# Which nanobody side chains suit ribosome-binding factor A? A round-by-round walkthrough

The target here is ribosome-binding factor A from Candidatus Tagabacteria, possibly one domain of it. This protein family helps the small ribosomal subunit mature. The binder is a nanobody, and both chains are numbered sequentially from their first residue, not by an antibody scheme.

Target: MNNHKKERLQSLFQKLISVFLQRANIKDCLITVTHIEFSENLKNVKVFVSIYPEKEENNILKILEKQKSGLKKHLASKTRMKFLPNVNLEIDKGEKNRLRIEELLNK

Starting design: EVQLVESGGGQVETGGSLRLSCQASGSAQEVQQQAWFRQRPGKEREFVATILIFEPFTTYGSSVKGRFTISRDNAKSTVYLQMNSLKPEDTAVYYCYASFDGKYSWGQGTQVTVSS

Backbone model:
Amino acid sequence: MNNHKKERLQSLFQKLISVFLQRANIKDCLITVTHIEFSENLKNVKVFVSIYPEKEENNILKILEKQKSGLKKHLASKTRMKFLPNVNLEIDKGEKNRLRIEELLNK
Amino acid sequence: EVQLVESGGGQVETGGSLRLSCQASGSAQEVQQQAWFRQRPGKEREFVATILIFEPFTTYGSSVKGRFTISRDNAKSTVYLQMNSLKPEDTAVYYCYASFDGKYSWGQGTQVTVSS
């Protein structure tokens, strides 16, 4: 396994997906790709996002799910991959959980 | 950890201009995206502008598009917000934001006041 090739693919996907999400410019919200996880066989990719303001998370996720085919077309046009992975969008809960714990402890 | 410090706020007349700066320090080279938000009196914090660090792609909130420009000086780890044609409704505390390695930081804010 060539770690340099995997790292370059992850970096490329993060950049391309970030541009796609910012171009969508949905509801004056900030959508940030926090990290990307490829499956071992590269057939699946998880895209972790944070959405500000948090109250819009569910609405924005619904909109992004409807735009998944457009996202896949964007990736296909920019990467020339023979087979595109299935893309799964998820909210990054790691930072949210840490902030909630800090709020509880500071009471 | 990334620390953000805003500067350049102040008072200006309607139609005037201001340039805000936000300097990142600490692990600043790990920053992936920077943004400006603002909180107007009695309102929730709202998105103003963002810039992707690896790609010179910028996006603006609908209320400031065409009047504000976000830019970055990578050598200084500093992001700027050039605000032109200012209106009283632009009066707010402006906050710098950065995302890095799955985390975020906020600056302390700088006050912008636009008088009639």

Everything below, structures and outcomes alike, is computed from models, and nothing has been measured.

The starting nanobody leans on the target with CDR2, CDR3 and part of its framework. In CDR2, binder L52, F54, E55 and F57 lie along a target helix that includes K15, S18, V19, Q22 and R23. Binder T50 and F47 reach target L30, where a strand begins, and S62 hydrogen-bonds to D28 in the loop before it. In CDR3, Y97 also sits on L30, while Y104 rests on S50 and E95. Binder E44 forms a salt bridge with target K55.

Each round alters the working design, and its substitutions are kept only if predicted binding improves.

## Q32Y

Binder Q32, in CDR1, makes only slight contact with target Q14. The substitution brings in a larger, aromatic side chain that still has a polar group.

The complex formed by the target and the binder bearing Q32Y is predicted to be no tighter or looser than with the working design, which stays as it was. Y32 does pack against Q14 and hydrogen-bond to it, and its side chain also bonds to the backbone of V33. The contacts don't explain why these additions bring no predicted gain.

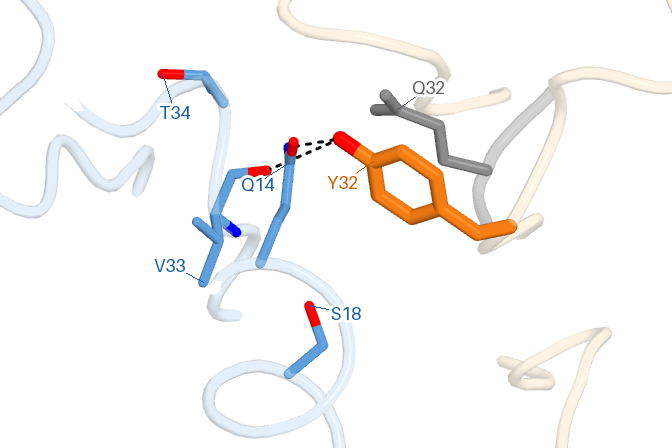
Close-up of Q32Y, with the old side chain gray, the new one orange, and target residues Q14, S18, V33 and T34 blue. Here and below, any dashes link polar atoms that lie close in one sampled model; the description keeps to bonds found in a majority of the models.

## T50S

Binder T50, in CDR2, rests against target L30. Serine keeps the hydroxyl but drops a methyl group.

The predicted affinity conferred by T50S equals that of the working design, so T50 stays. S50 loses the packing on L30 and gains a hydrogen bond to Q22. Perhaps the polar contact makes up for the lost greasy one.

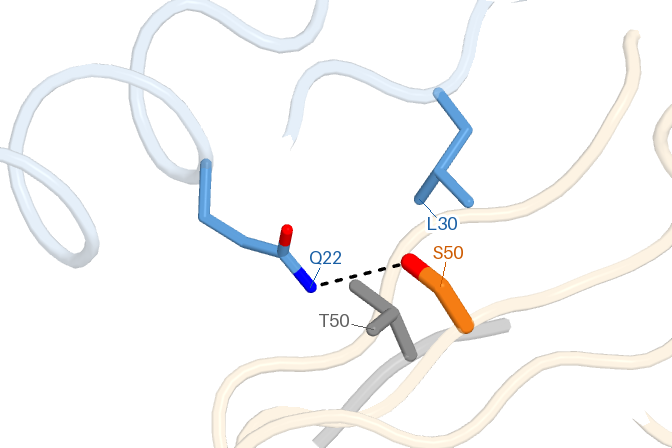
Close-up of T50S beside target residues Q22 and L30.

## Q33T + L52Y + F57R

Binder Q33, in CDR1, lightly touches target Q22, L30, I31 and T32. In CDR2, L52 packs against S18, V19 and Q22, and F57 against V19, Q22 and R23. All three change together.

Predicted binding to the target after this trio is much reduced, and none of it is kept. The model finds no dependable placement for the altered binder, so there are no new contacts to read. One possible factor is the positive charge that F57R places near target R23, but the round can't separate the three.

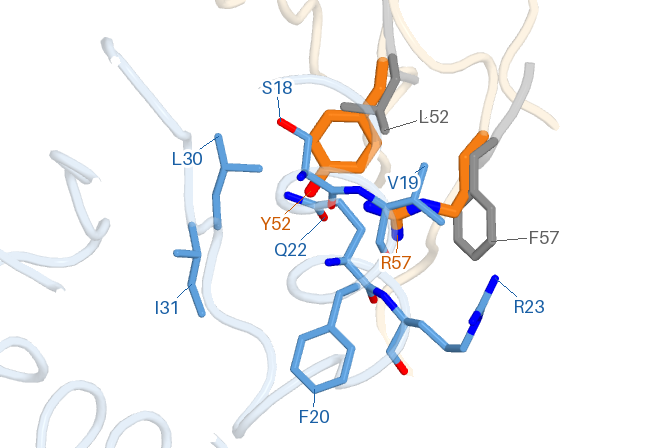
Close-up of F57R and L52Y laid onto the earlier design's pose, with target residues S18, V19, F20, Q22, R23, L30 and I31.

## Q32F + F54Y

Binder Q32 still only grazes target Q14, while F54, in CDR2, packs on K15. One substitution adds an aromatic ring and the other adds a hydroxyl to an existing ring.

The complex with Q32F + F54Y is likely looser than with the working design, by prediction, and both are dropped. F32 packs on Q14 and S18, and Y54 stays on K15. Binder Q33 and Y97 gain hydrogen bonds to Q22 and T32, but E44 loses its salt bridge with K55 and F57 loses V19. The missing salt bridge may contribute, though the pair isn't separated.

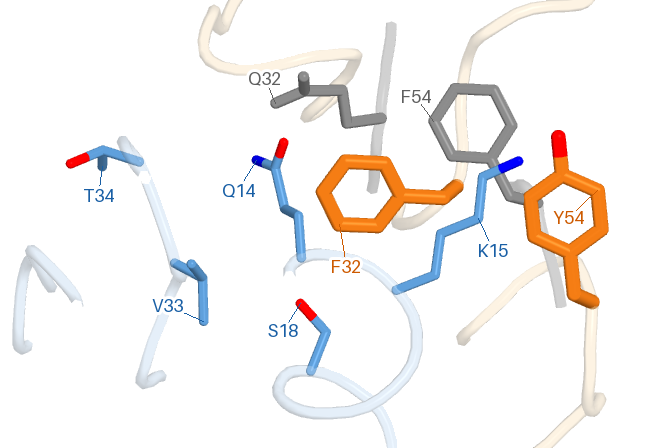
Close-up of Q32F and F54Y, with target residues Q14, K15, S18, V33 and T34.

## G102V + K103R

Both residues are in CDR3. Binder G102 lightly touches target T34 and D92, and K103 has no steady contact.

The affinity conferred by G102V + K103R is predicted to equal that of the working design, which is unchanged. V102 now packs on H35, and R103 on E95 and R98, while F57 loses its packing on V19. R103 gains an acidic neighbor in E95 but also sits close to the like-charged R98, which may be why the new contacts bring no net benefit.

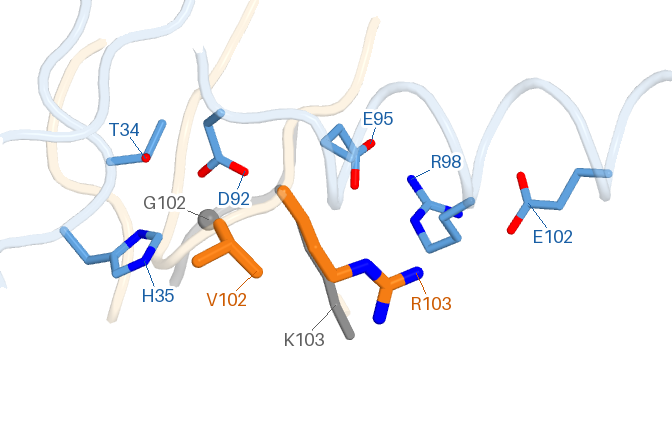
Close-up of G102V and K103R, with target residues T34, H35, D92, E95, R98 and E102.

## Y104Q

Binder Y104, near the end of CDR3, packs on target S50 and E95. Glutamine is smaller, polar and not aromatic.

Predicted binding to the target after Y104Q is improved, tentatively, and the working design now carries it. The Q104 side chain hydrogen-bonds to S50 and Y52 and packs on Y52, E95 and L99. The residue's backbone also bonds to E95 and R98. A reasonable inference is that a less bulky side chain lets this stretch of the loop settle closer to the target.

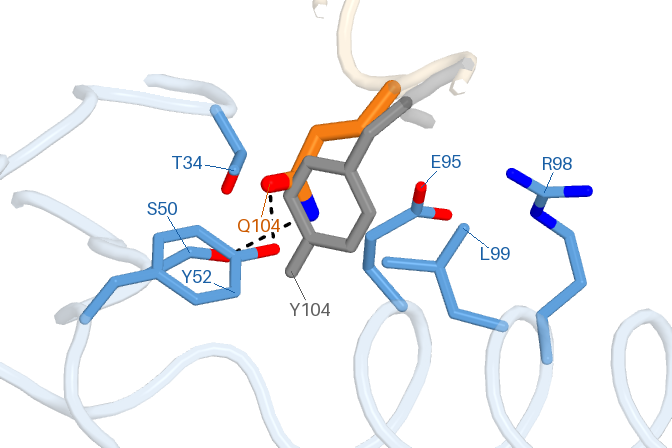
Close-up of Y104Q, with target residues T34, S50, Y52, E95, R98 and L99.

## L52N

Binder L52 packs on target S18, V19 and Q22, a helix face that is partly greasy and partly polar. Asparagine replaces the greasy side chain with a polar one.

The complex with L52N is likely no different from the working design, as modelled, so L52 stays. N52 hydrogen-bonds to S18 and Q22 but gives up the packing on V19. Polar neighbors on this face may be what makes the exchange even.

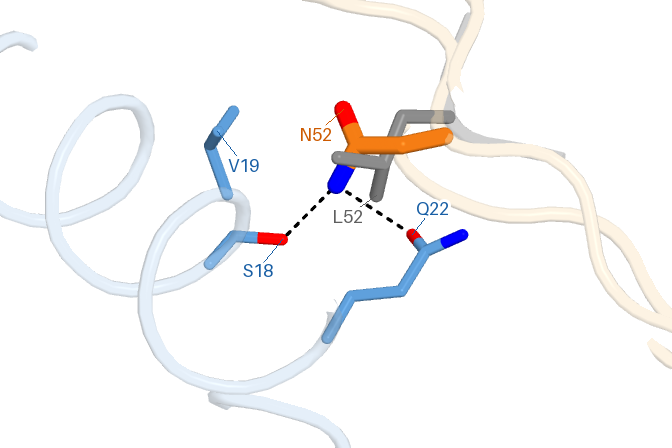
Close-up of L52N, with target residues S18, V19 and Q22.

## T59L + D101L + Q104Y

Binder T59, in CDR2, lightly touches target Q22 and N25, and D101, in CDR3, lightly touches T34. Q104 holds the contacts described above, and here it returns to tyrosine.

The predicted affinity conferred by this trio trails that of the working design, and Q104 remains. L59 and L101 still make only light contact. Y104 packs on E95 and L99 but makes none of glutamine's hydrogen bonds, from side chain or backbone. That loss is a plausible cause and agrees with Y104Q on its own, though the two leucines may also matter.

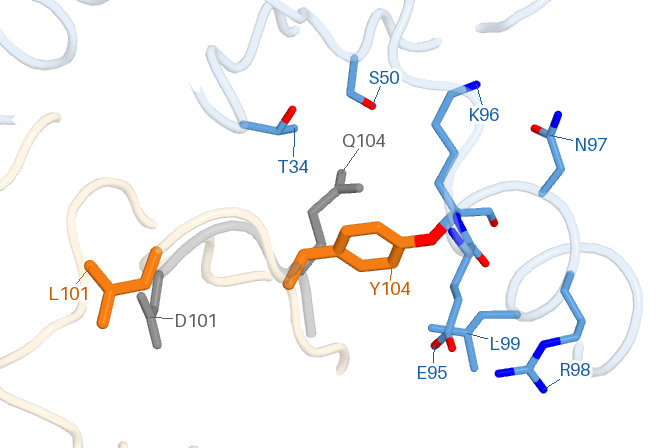
Close-up of Q104Y and D101L, with target residues T34, S50, E95, K96, N97, R98 and L99.

## Q33R + D101Y

Binder Q33 is still in light contact with target Q22, L30, I31 and T32, and D101 with T34. One position receives a long, charged side chain, and the other trades an acid for an aromatic ring.

Predicted binding to the target after Q33R + D101Y is improved, tentatively, and both join Y104Q in the working design. The R33 side chain hydrogen-bonds to Q22 and to the backbone of I31, and packs on L30. Y101 packs on Q14 and H35. Longer reach at both positions probably helps, but the round doesn't show which one matters more.

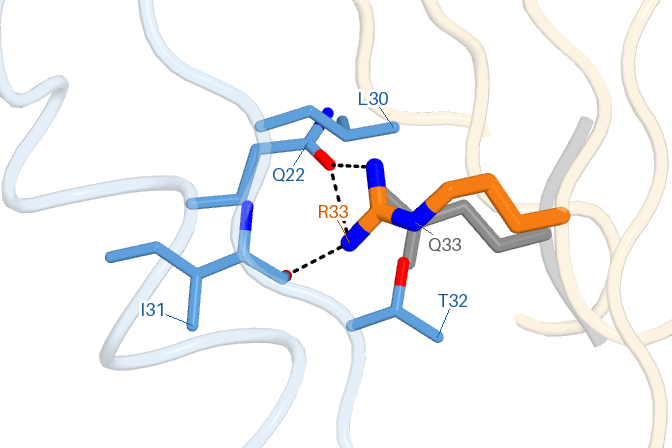
Close-up of Q33R, with target residues Q22, L30, I31 and T32.

## Y97D + Y101V + G102N

Three neighboring CDR3 positions change. Binder Y97 packs on target L30 and hydrogen-bonds to T32, Y101 packs on Q14 and H35, and G102 pairs backbone to backbone with T34.

The complex with these three is predicted to be much looser than with the working design, which keeps both tyrosines and the glycine. D97 has no steady contact and V101 only grazes T34. N102 keeps the backbone pairing and packs on H35, but R33 loses its bonds to Q22 and I31. Losing two aromatic contacts at once is the likeliest reason, with the shares unknown.

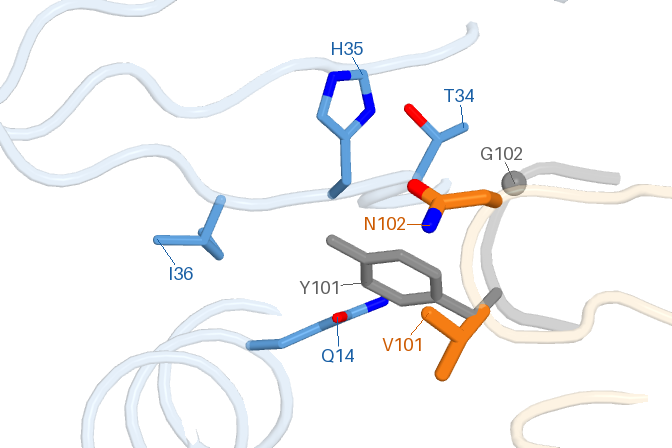
Close-up of G102N and Y101V, with target residues Q14, T34, H35 and I36.

## Q104V

Binder Q104 now hydrogen-bonds to target S50 and E95 through its side chain and to E95 and R98 through its backbone, and it packs on L99. Valine can't make the side-chain bonds.

The predicted affinity conferred by Q104V equals that of the working design, and glutamine stays. V104 keeps both backbone bonds and packs on E95 and L99. This suggests that a modest size and the backbone bonds matter more here than the polar side chain.

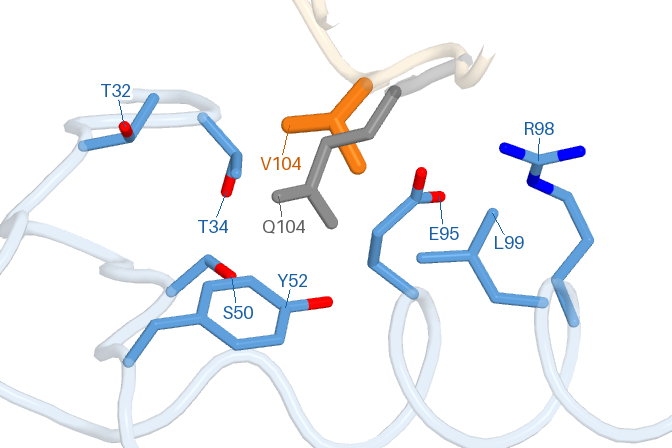
Close-up of Q104V, with target residues T32, T34, S50, Y52, E95, R98 and L99.

## T50P + Y97F

Binder T50 and Y97 both pack on target L30, and Y97 also hydrogen-bonds to T32. Proline stiffens the backbone, and phenylalanine removes only the tyrosine's hydroxyl.

Predicted binding to the target after T50P + Y97F is sharply reduced, and neither is kept. The model doesn't settle on a placement, so the new contacts can't be described. Phenylalanine can't replace the bond to T32, which may contribute, but proline could equally be responsible.

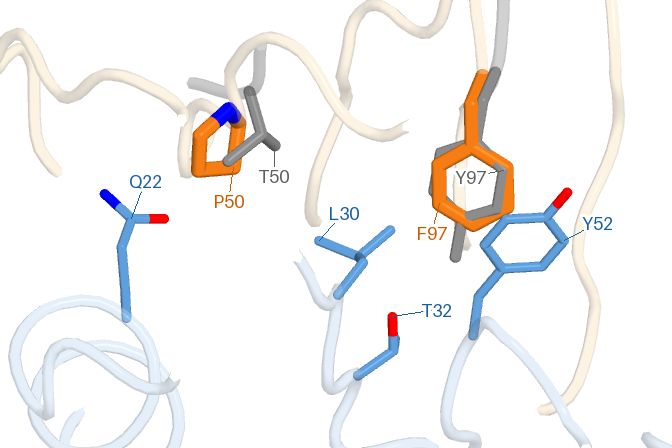
Close-up of Y97F and T50P, with target residues Q22, L30, T32 and Y52.

## S99A + K103R

Binder S99, in CDR3, lightly touches target T32, and K103 now packs on R98. Alanine removes a hydroxyl, while arginine keeps the positive charge.

The complex with S99A + K103R is likely tighter than with the working design, by prediction, and both are carried forward. The contacts don't explain the gain. A99 touches T32 as lightly as before, R103 still packs on like-charged R98, and Q104 even loses its side-chain bond to E95.

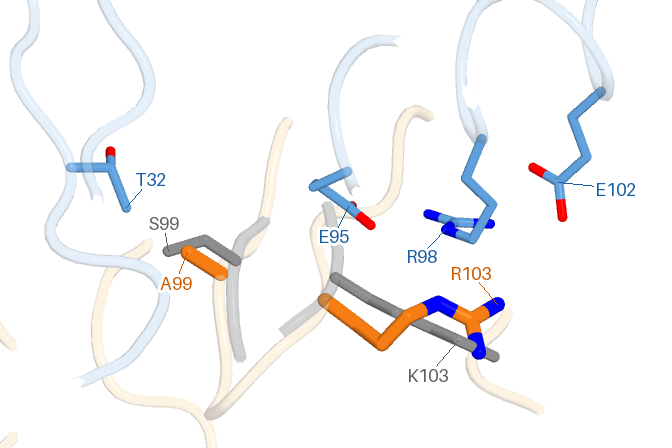
Close-up of K103R and S99A, with target residues T32, E95, R98 and E102.

## Q32G + R33F + F54Y

Binder Q32 grazes target Q14. R33 bonds to Q22 and the backbone of I31 and packs on L30, and F54 packs on K15 and V19.

The predicted affinity conferred by this trio trails that of the working design by a wide margin, and all three are dropped. G32 has no steady contact, F33 packs on Q22 and L30 without hydrogen bonds, and Y54 keeps K15 but not V19. The lost arginine bonds are a likely contributor, though not an isolated one.

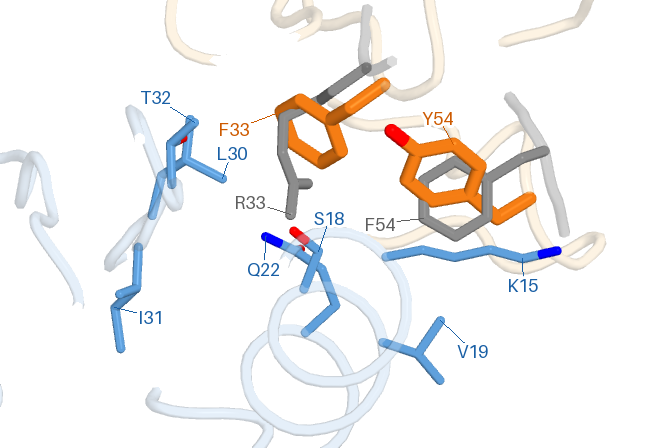
Close-up of R33F and F54Y, with target residues K15, S18, V19, Q22, L30, I31 and T32.

## L52R + R103Q

Binder L52 packs on target S18, V19 and Q22, and R103 on R98. One position gains a positive charge and the other loses one.

Predicted binding to the target after L52R + R103Q is greatly reduced, and the working design keeps L52 and R103. Again the model gives no reliable placement. A charged side chain may fit poorly beside V19, but the effect of R103Q can't be separated.

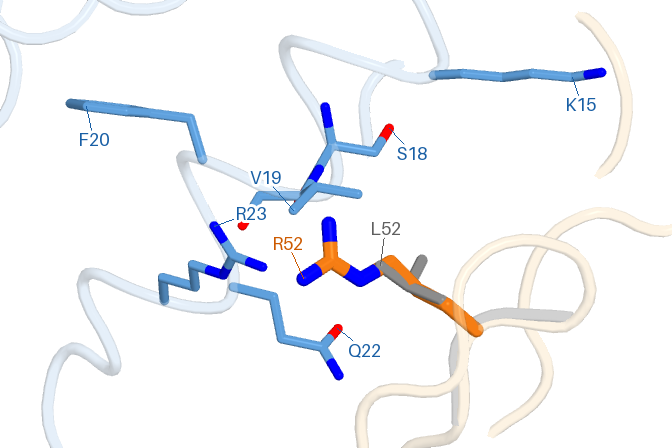
Close-up of L52R laid onto the earlier design's pose, with target residues K15, S18, V19, F20, Q22 and R23.

## R33H + F54W

Binder R33 holds target Q22, L30 and the backbone of I31, and F54 packs on K15 and V19. Histidine is shorter than arginine, and tryptophan is bulkier than phenylalanine.

The complex with R33H + F54W is predicted to be far looser than with the working design, so R33 and F54 remain. H33 touches its neighbors only lightly, and W54 keeps K15 but loses V19. Histidine's shorter reach probably costs the arginine's bonds, though tryptophan may add to the damage.

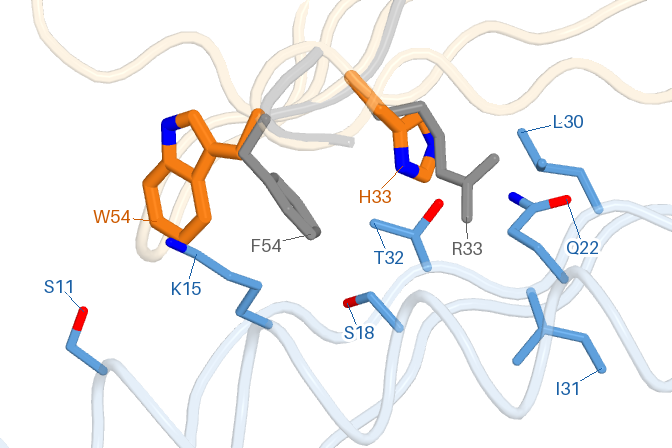
Close-up of R33H and F54W, with target residues S11, K15, S18, Q22, L30, I31 and T32.

## Q32F + F57L + F100V

Binder Q32 grazes target Q14. F57 packs on Q22 and R23 and bonds to Q22 through its backbone, and F100, in CDR3, lightly touches T34.

The predicted affinity conferred by this trio exceeds that of the working design, which now includes all three. F32 packs on Q14 and T32, L57 keeps every contact F57 had, and V100 has no steady contact. R33 also gains a bond to T32, and T59 one to Q22. The added aromatic packing at 32 may help, but credit can't be divided.

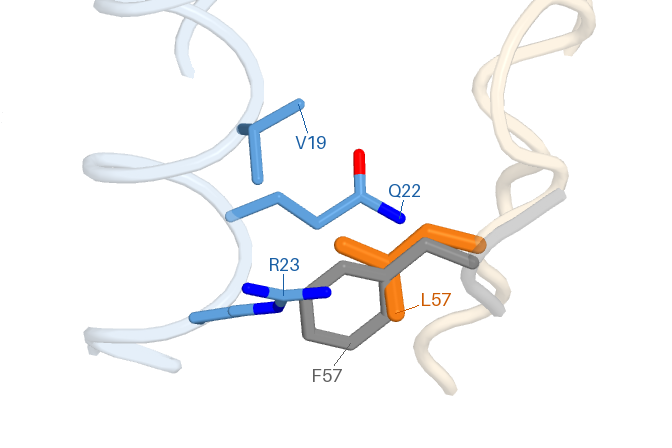
Close-up of F57L, with target residues V19, Q22 and R23.

## A35V + Y101L

Binder A35, in CDR1, lightly touches target L30. Y101 packs on Q14 and H35, and its side chain bonds to the backbone of I36.

Predicted binding to the target after A35V + Y101L is heavily reduced, and both are dropped. V35 packs on L30 and L101 keeps Q14 and H35, but leucine has no hydroxyl to bond with I36. R33 also loses its bonds to T32 and the backbone of I31. These lost polar contacts fit the drop, whichever substitution causes them.

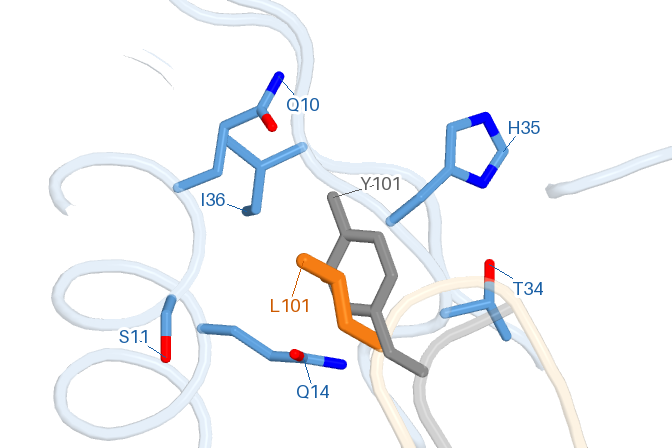
Close-up of Y101L, with target residues Q10, S11, Q14, T34, H35 and I36.

## T59N

Binder T59 now packs on target Q22 and hydrogen-bonds to it. Asparagine is also polar and slightly larger.

The complex with T59N is likely no different from the working design, as modelled, and T59 stays. N59 still packs on Q22 but bonds to N25 instead. One polar contact replacing another is a fair explanation.

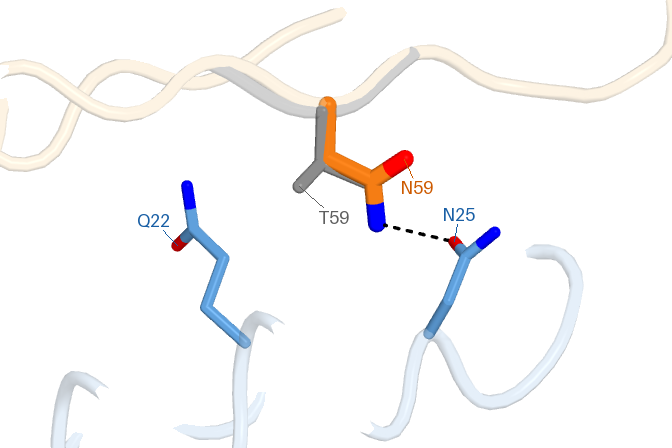
Close-up of T59N, with target residues Q22 and N25.

## The best design

The best design is the working design after Q32F + F57L + F100V. Relative to the start it carries Q32F, Q33R, F57L, S99A, F100V, D101Y, K103R and Y104Q, and its predicted binding is far better.

Final design: EVQLVESGGGQVETGGSLRLSCQASGSAQEVFRQAWFRQRPGKEREFVATILIFEPLTTYGSSVKGRFTISRDNAKSTVYLQMNSLKPEDTAVYYCYAAVYGRQSWGQGTQVTVSS

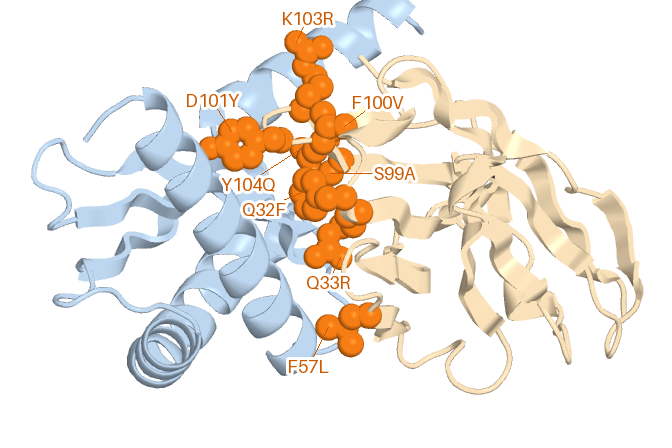
The whole final complex, with the target pale blue, the binder pale orange, and the side chains that differ from the start shown as orange spheres.

## What this target wants from a binder

The predictions favor a binder that spans the target's helix from Q14 to R23 and the strand from L30 to I36, with CDR3 reaching E95, R98 and L99.

At binder position 33, they favor a long side chain that can hydrogen-bond, such as arginine, over phenylalanine or histidine, though those were only seen alongside other changes. Position 97 seems to want tyrosine, which covers L30 and bonds to T32. Position 101 also appears to suit tyrosine, since valine and leucine appear only in losing combinations. At 104, glutamine and valine come out level and tyrosine does worse, so a side chain of modest size that preserves the backbone bonds looks best.

CDR2 is more forgiving of small polar exchanges. Serine at 50, asparagine at 52 and asparagine at 59 each leave predicted binding unchanged. Arginine at 52 or 57 and proline at 50 are best avoided, with the caution that none was tested alone. Phenylalanine at 54 is the safer choice, as both tyrosine and tryptophan appear only in losing groups. Leucine serves at 57 within an improved group.

Some positions stay uncertain. At 32, tyrosine alone is neutral, and phenylalanine appears in both a better and a worse combination. Arginine at 103 is neutral in one pairing and part of a gain in another, despite its like-charged neighbor R98. The framework contacts of F37 and F47 with L30, and of S62 with D28, persist from start to finish without being varied, so they are sensible to keep but untested.